# Fitting a minibinder to the helices of a phosphopantetheinyl transferase

The surface this binder covers is mostly helical, with a short loop at one end, and mixes hydrophobic side chains with small polar and acidic ones. It belongs to a Halomonas phosphopantetheinyl transferase (holo-ACP synthase), and the 74-residue minibinder meets it with two helices.

Target sequence: MTKTATAKTGEQFASMFVTPLRAYGALNLETAEKLVAAQFGVAESLSEATLAQARSWLSVKGVEDFQKALDGQQQTMKSLGERMKSDAETLMSLGQDYVQKSQKLVEGQMKAAGTS

Starting binder: HEESEGGRERRKRRLITLLTLAILVHRLAISVSRRMARENPGNPRVRRAARRTIRFNSEMIRILRRILRRVRSA

Here is the predicted structure of the unmutated complex.
């Protein structure tokens, strides 16, 4: 009796609250992990590119050397910008997928609550 | 060979080192730009380039410091 009532109550709770919360939490964690990994990858690339330019800055004596260092930095930023555009497209895709899956999750929750 | 806790910690320390060194190189670029502006007071192109370079590298330092804080707290 108690086990049957507890199982029925637990099943209703899981279908309405716990299962959707677990699914929503898992989606958020996966999305967050991918966003963090992309962010750290960009940071590593930016840092390595910046370090590669250190010699140019250390070698600046006059205006010509300054111009060369600026040109090198501009080229580095162009290359990083192209990489960041690709990563931003990935991040936008992740965000759109997150919104779509979240909307499906909410719709499913409201349908389950409404059909009882 | 899956990544161990030791491998994750080594990667974290490597990233902290890279970010710290990158911040120093951006500060070097700012210092060089300030010197070039001081040494070329009659050259508006140099002064404008220096000002732009200082602004850009300062912004990069702010971004890298934010990332560094996140890495250290992860």
């Amino acid at each position: 009796m108690t086990k049957t009532a507890t199982a029925k109550t637990g099943e209703q709770f899981a279908s309405m609250f716990v299962t959707p919360l677990r699914a929503y939490g898992a989606l958020n964690l996966e999305t967050a992990e991918k966003l963090v990994a992309a962010q750290f990858g960009v940071a590593e690339s930016l840092s390595e590119a910046t370090l590669a330019q250190a010699r140019s800055w250390l070698s600046v004596k006059g205006v010509e050397d300054f111009q060369k260092a600026l040109d090198g930095q501009q080229q580095t930023m162009k290359s990083l910008g192209e990489r960041m555009k690709s990563d931003a497209e990935t991040l936008m895709s992740l965000g759109q997928d997150y919104v779509q899956k979240s909307q499906k999750l909410v719709e499913g929750q409201m349908k389950a609550a409404g059909t009882s | 060979h899956e990544e161990s806790e030791g491998g994750r910690e080594r990667r974290k320390r490597r990233l902290i080192t890279l970010l710290t060194l990158a911040i120093l190189v951006h500060r070097l670029a700012i210092s060089v730009s300030r010197r070039m502006a001081r040494e070329n007071p009659g050259n508006p192109r140099v002064r404008r380039a220096a000002r732009r370079t200082i602004r850009f590298n300062s912004e990069m330092i702010r971004i890298l410091r934010r990332i560094l804080r996140r890495v250290r707290s992860a």

All structures and changes in binding here are computed, not measured. Each step mutates the running best and is compared with it. Target residues are labelled as such; all others are the binder's.

## The edges of the interface

Step 1: what does Leu18→Ile/Glu39→Asn do?

Result: The variant ranks worse. In helix 1, Leu18 rests against target Glu48, while Glu39 grazes target Lys61. Isoleucine's branching near the backbone may fit less well, but no reliable pose is available to check.

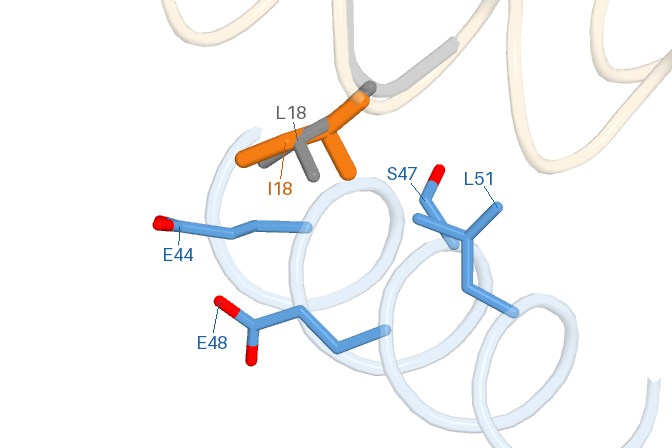
Leu18→Ile, overlaid on the earlier pose near target Glu48 and Leu51, with the old side chain gray, the new one orange and target residues blue. Throughout, dashed lines are the polar contacts of just the one model drawn; the text goes by what most predictions agree on, which may be fewer bonds.

Step 2: how does Asn40→Asp/Ile67→Lys fare?

Result: Affinity is expected to fall sharply. Loop residue Asn40 brushes target Val63, and Ile67 in helix 2 covers target Ala43. Charges beside these nonpolar groups could be costly, though the new placement is uncertain.

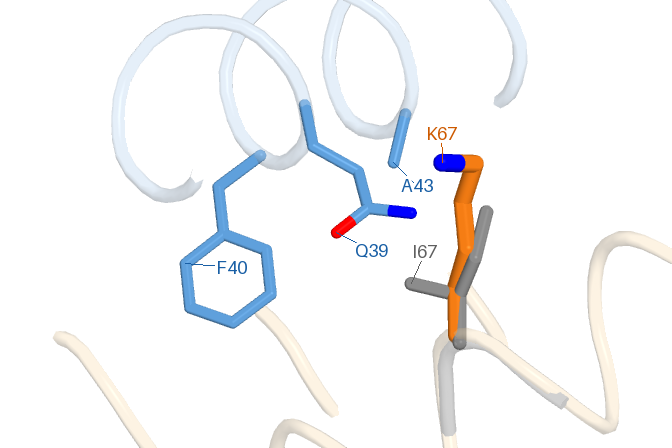
Ile67→Lys, overlaid on the earlier pose near target Phe40 and Ala43.

Step 3: what about Met36→Phe/Ile67→Ser?

Result: This pair is inferior by the score. Phe36 keeps methionine's partners, target Val60, Gly62, Val63 and Phe66, but little Ser67 hardly reaches target Ala43. Despite new packing elsewhere, Arg14 loses its salt bridge to target Glu48, and Leu18 and Leu21 lose contacts too.

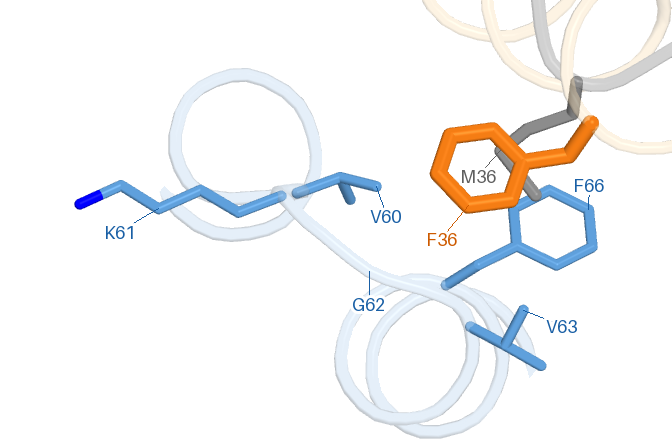
Met36→Phe beside target Val60, Gly62, Val63 and Phe66.

## Along helix 1

Step 4: what follows from Arg8→Leu/Leu15→Thr?

Result: The pair is expected to enhance affinity and becomes the running best. Arg8 had no steady partner, whereas Leu8 lies against target Phe40, as Arg11 and Lys12 now do. Thr15 keeps leucine's contact with that ring and adds a hydrogen bond to target Glu44. Its methyl and hydroxyl seem suited to this border between oily and charged surface.

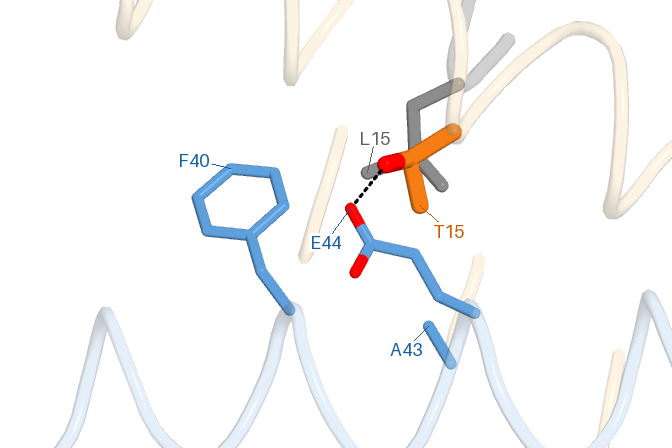
Leu15→Thr beside target Phe40, Ala43 and Glu44.

Step 5: how does Thr15→Ser/Val25→Arg/Met36→Phe/Ala49→Thr compare?

Result: It ranks far worse, and its pose is unresolved. Val25 sits against target Thr50 and Ala54, where a long, charged arginine may not fit. Ser15 also gives up a methyl beside target Phe40, so the cause cannot be singled out.

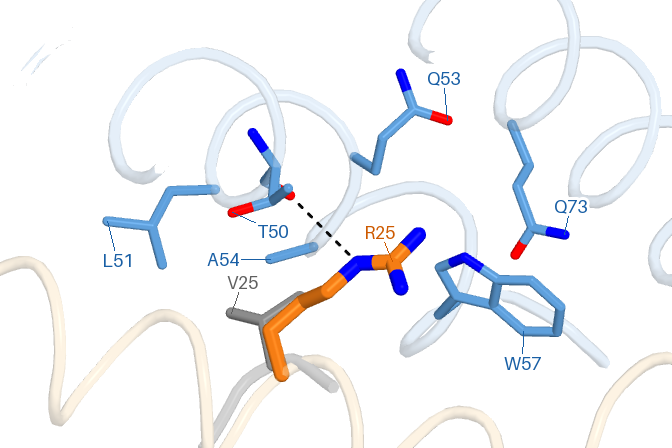
Val25→Arg near target Thr50, Leu51 and Ala54.

Step 6: what comes of Leu19→Thr/Arg35→Tyr/Met36→Ser/Ala50→Met?

Result: The variant is predicted to bind much more weakly. Leu19 covers target Ala43, Arg35 hydrogen-bonds to the backbone of target Val60, and Met36 lies across the target loop. The replacements could undermine all three, but yield no dependable structure.

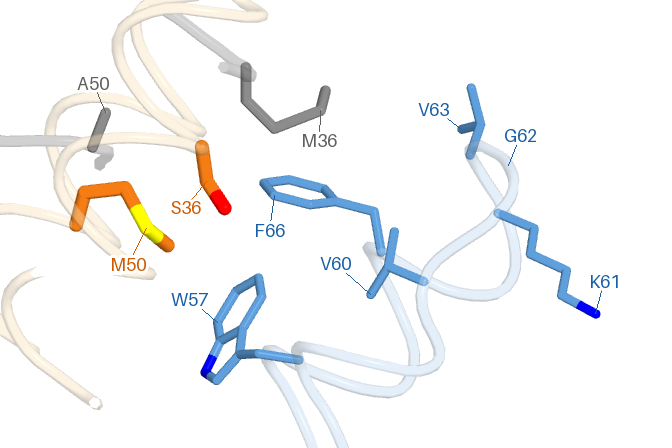
Met36→Ser and Ala50→Met near target Val60, Val63 and Phe66.

Step 7: what is the effect of Arg11→Asn/Arg70→His?

Result: Predicted affinity drops steeply, with no convincing pose. Arg11 lies against target Phe40 and forms a salt bridge with target Glu44, which short, neutral asparagine cannot do. Arg70 only skims target Gln39, making position 11 the likelier cause.

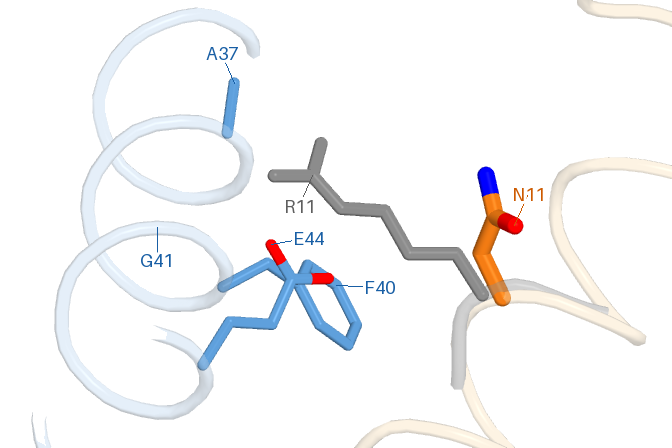
Arg11→Asn, overlaid on the earlier pose near target Phe40 and Glu44.

Step 8: where does Ala22→Ile/Ser33→Ala land?

Result: It is far inferior by the score and cannot be placed reliably. Ala22 nestles against target Ser47 and Thr50, where extra bulk might push the helices apart. Ser33's contact with target Phe66 could also suffer.

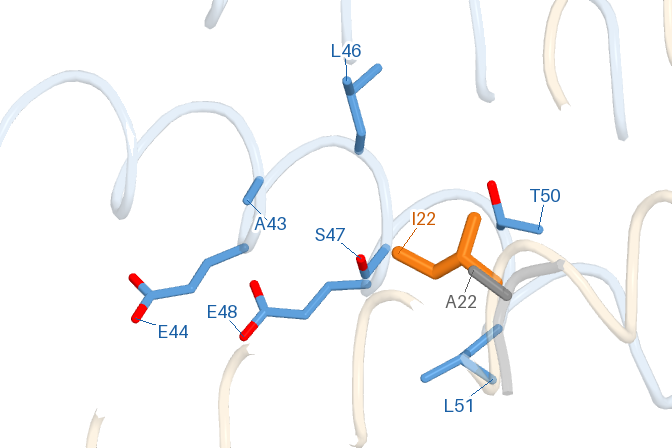
Ala22→Ile, overlaid on the earlier pose near target Ser47 and Thr50.

Step 9: what happens with Leu19→Phe/Leu21→Glu?

Result: Much weaker binding is predicted. A rigid ring may crowd Leu19's spot against target Ala43, while Glu21 brings charge near target Leu51. Without a trustworthy pose, both explanations remain guesses.

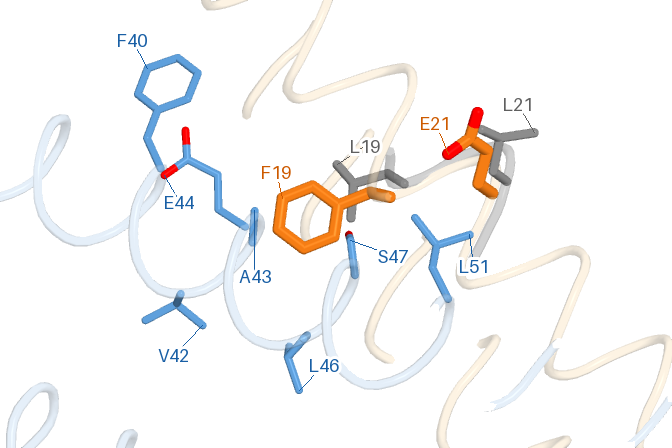
Leu19→Phe and Leu21→Glu, overlaid on the earlier pose near target Ala43 and Leu51.

## Target Thr50, Trp57 and the loop

Step 10: what does His26→Leu/Ala29→Ile bring?

Result: The variant ranks better and takes over as the running best. Leu26 gives up histidine's hydrogen bond to target Thr50 but still presses against it. Ile29 offers target Trp57 more nonpolar surface than alanine did, which may outweigh the lost bond. Target Phe66 trades contact with Ser33 for Val46 and Ala49.

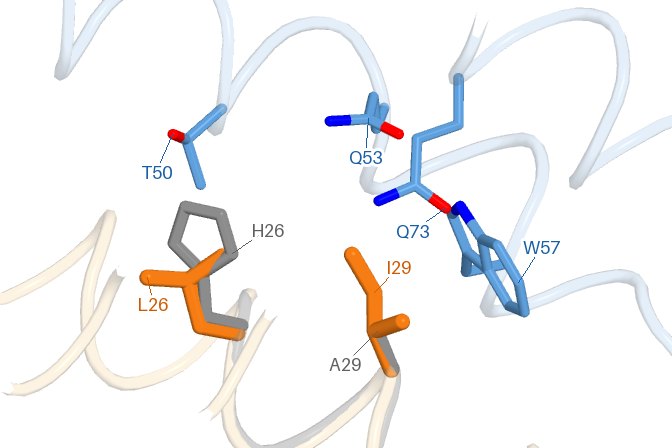
His26→Leu and Ala29→Ile beside target Thr50 and Trp57.

Step 11: how about Leu24→Gly/Met36→Ile/Thr53→Ser/Ala74→Leu?

Result: This set is predicted to bind more tightly, and all four mutations are carried forward. Terminal Leu74 reaches target Val36 and Phe40, hydrophobic surface that alanine left unused. Ile36 keeps methionine's contacts except target Val63, and Arg35 gains a hydrogen bond to the backbone of target Lys61. Ser53 loosens contact with target Leu70, and position 24 remains without a steady partner. Leu74 plausibly helps, but its effect is not isolated.

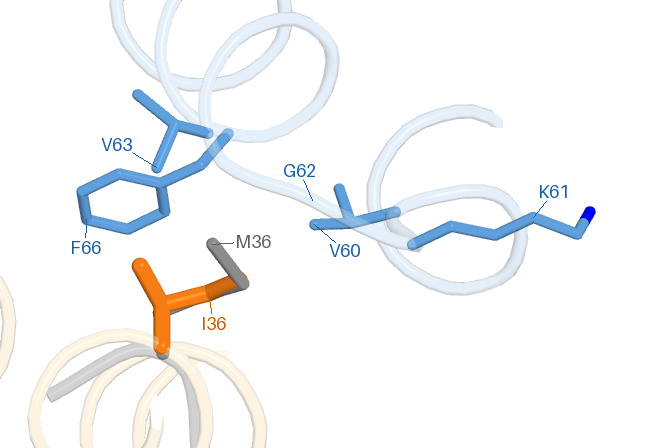
Met36→Ile beside target Val60, Gly62 and Phe66.

Step 12: what results from Ala22→Leu/Leu26→His/Ile36→Val/Arg70→Gln?

Result: The combination ranks much worse, leaving the pose in doubt. Position 22 again grows beside target Ser47 and Thr50, while Val36 offers less surface to the target loop. His26 was present in earlier well-defined complexes, so it seems unlikely to explain this alone.

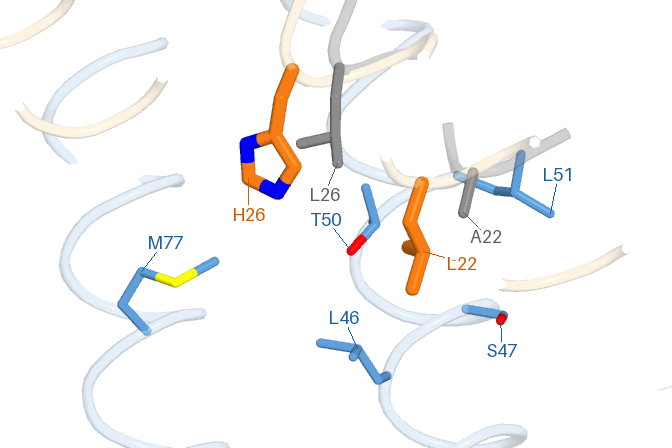
Ala22→Leu and Leu26→His near target Ser47 and Thr50.

Step 13: how does Ala22→Glu/Ala50→Pro perform?

Result: It is expected to reduce affinity greatly, and no firm pose emerges. Glutamate adds bulk and charge against target Ser47 and Thr50. Ala50 scarcely meets target Phe66, but proline there could distort helix 2.

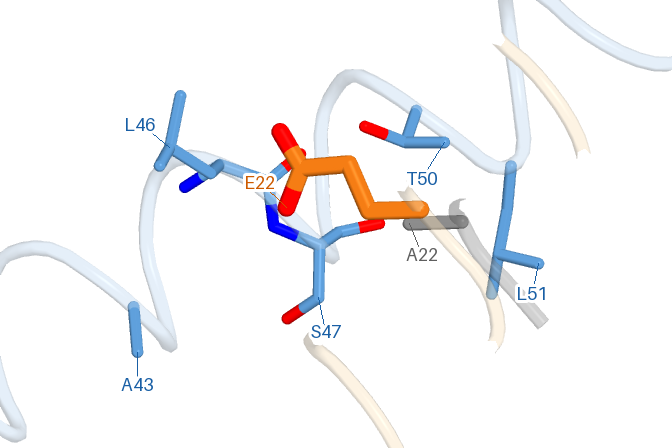
Ala22→Glu near target Ser47, Thr50 and Leu51.

## The flanks and helix 2

Step 14: what does Leu28→His/Phe56→Leu/Leu64→Thr/Leu74→Tyr change?

Result: The score is about level, so the running best stays. His28 retains contact with target Trp57 and Leu58 and adds a hydrogen bond to the former's backbone, while Tyr74 extends to target Gln39. These gains may be offset as the smaller Leu56 and Thr64 recede from target Met77 and Leu46, and Thr15 loses its hydrogen bond.

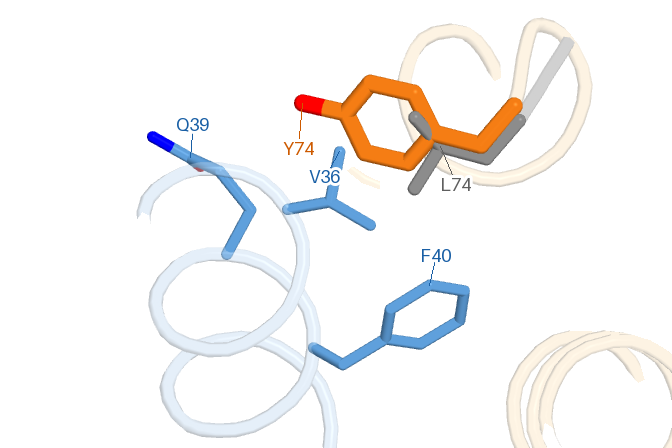
Leu74→Tyr beside target Val36, Gln39 and Phe40.

Step 15: what about Leu28→Val/Asn40→Met?

Result: The pair ranks far worse, with no credible pose. Valine may be too short to span target Trp57 and Leu58 as leucine and histidine do. Replacing Asn40 could instead disturb the binder's loop.

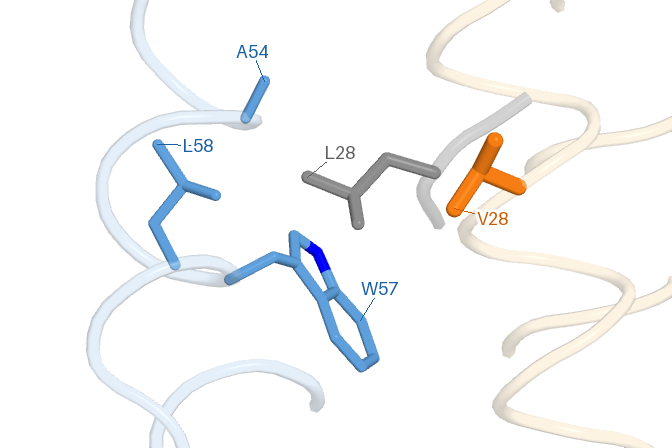
Leu28→Val near target Trp57 and Leu58.

Step 16: how does Leu8→Ile/Leu26→Phe turn out?

Result: Weaker binding is predicted. Ile8 only grazes target Phe40, which leucine covered, suggesting that shape matters alongside hydrophobicity. Phe26 still meets target Thr50, and Phe56 gains target Gln73, but Leu19 loses target Ser47.

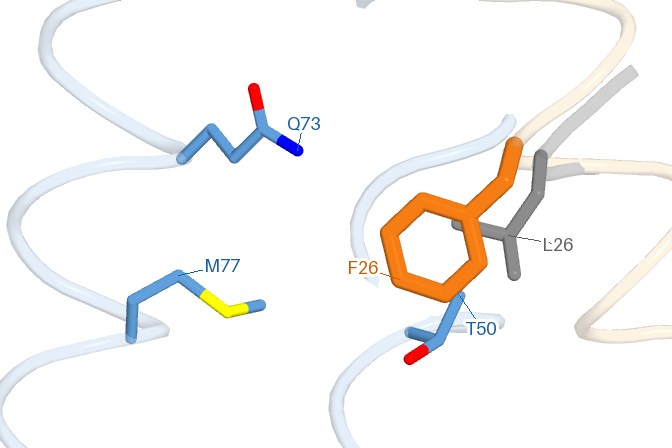
Leu26→Phe near target Thr50, Gln73 and Met77.

Step 17: what does Lys12→Arg/Leu21→Phe do?

Result: Predicted affinity is essentially unchanged, and neither mutation is kept. Arg12 lies against target Phe40 as lysine did, and Phe21, like leucine, only brushes target Leu51.

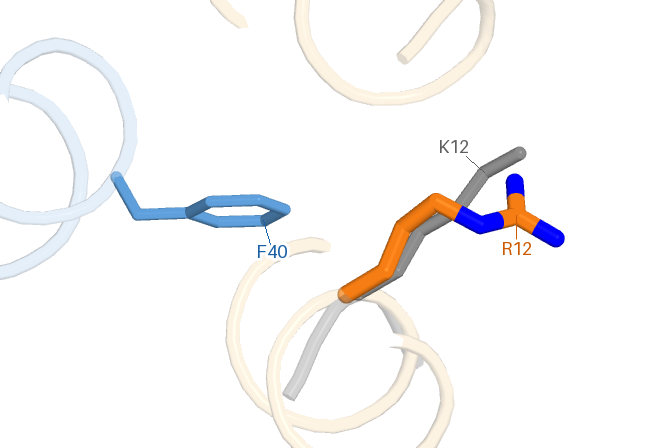
Lys12→Arg beside target Phe40.

Step 18: how does Ser53→Glu/Ile67→Asn compare?

Result: It ranks about equally and is not adopted. Glu53 reaches target Trp57 and Leu70 more fully than serine and hydrogen-bonds to target Gln73. However, Asn57 loses its own bond to that glutamine and Asn67 has little contact with target Ala43, so the changes may cancel.

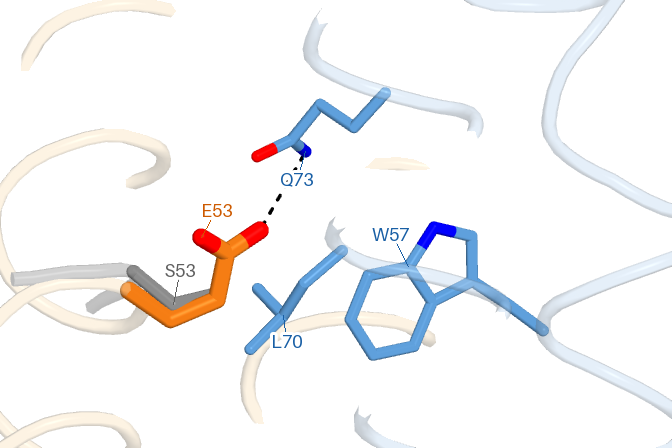
Ser53→Glu beside target Trp57, Leu70 and Gln73.

## What this surface wants

The best design combines the mutations of steps 4, 10 and 11. It ranks far better than the start and has a confidently predicted interface.

Final binder: HEESEGGLERRKRRTITLLTLAIGVLRLIISVSRRIARENPGNPRVRRAARRSIRFNSEMIRILRRILRRVRSL

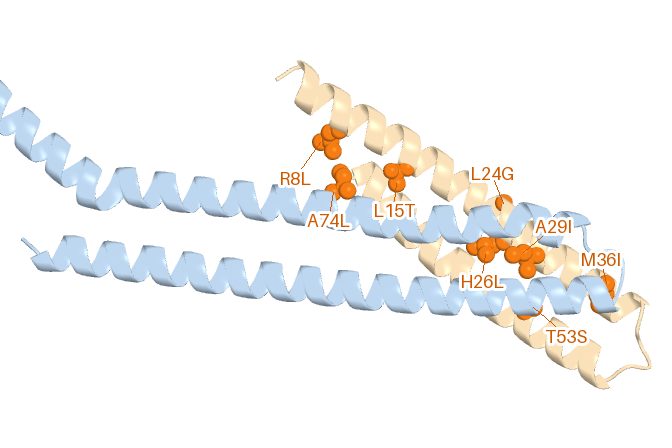
The final complex, with the target pale blue, the binder pale orange and side chains that differ from the start as orange spheres.

Because mutations came in groups, individual preferences are inferences. The predictions favor covering target Phe40 with leucine at binder position 8 and a large hydrophobic residue at 74. Beside it, they favor Arg11 and Arg14 pairing with the target's glutamates, and Thr15 hydrogen-bonding to target Glu44.

In the middle, they favor tiny Ala22 amid aliphatic Leu19, Val25 and Leu26. Target Trp57 appears to suit Ile29 and a side chain of leucine's reach at 28, while the target loop suits Ile36 and backbone hydrogen bonds from Arg35. Helix 2 supports this with nonpolar residues at 56, 60, 64 and 67 and a hydrogen bond to target Gln73.

The predictions argue against enlarging Ala22, shortening Arg11 or Leu28, putting charge at 21, 25 or 67, and placing proline inside helix 2.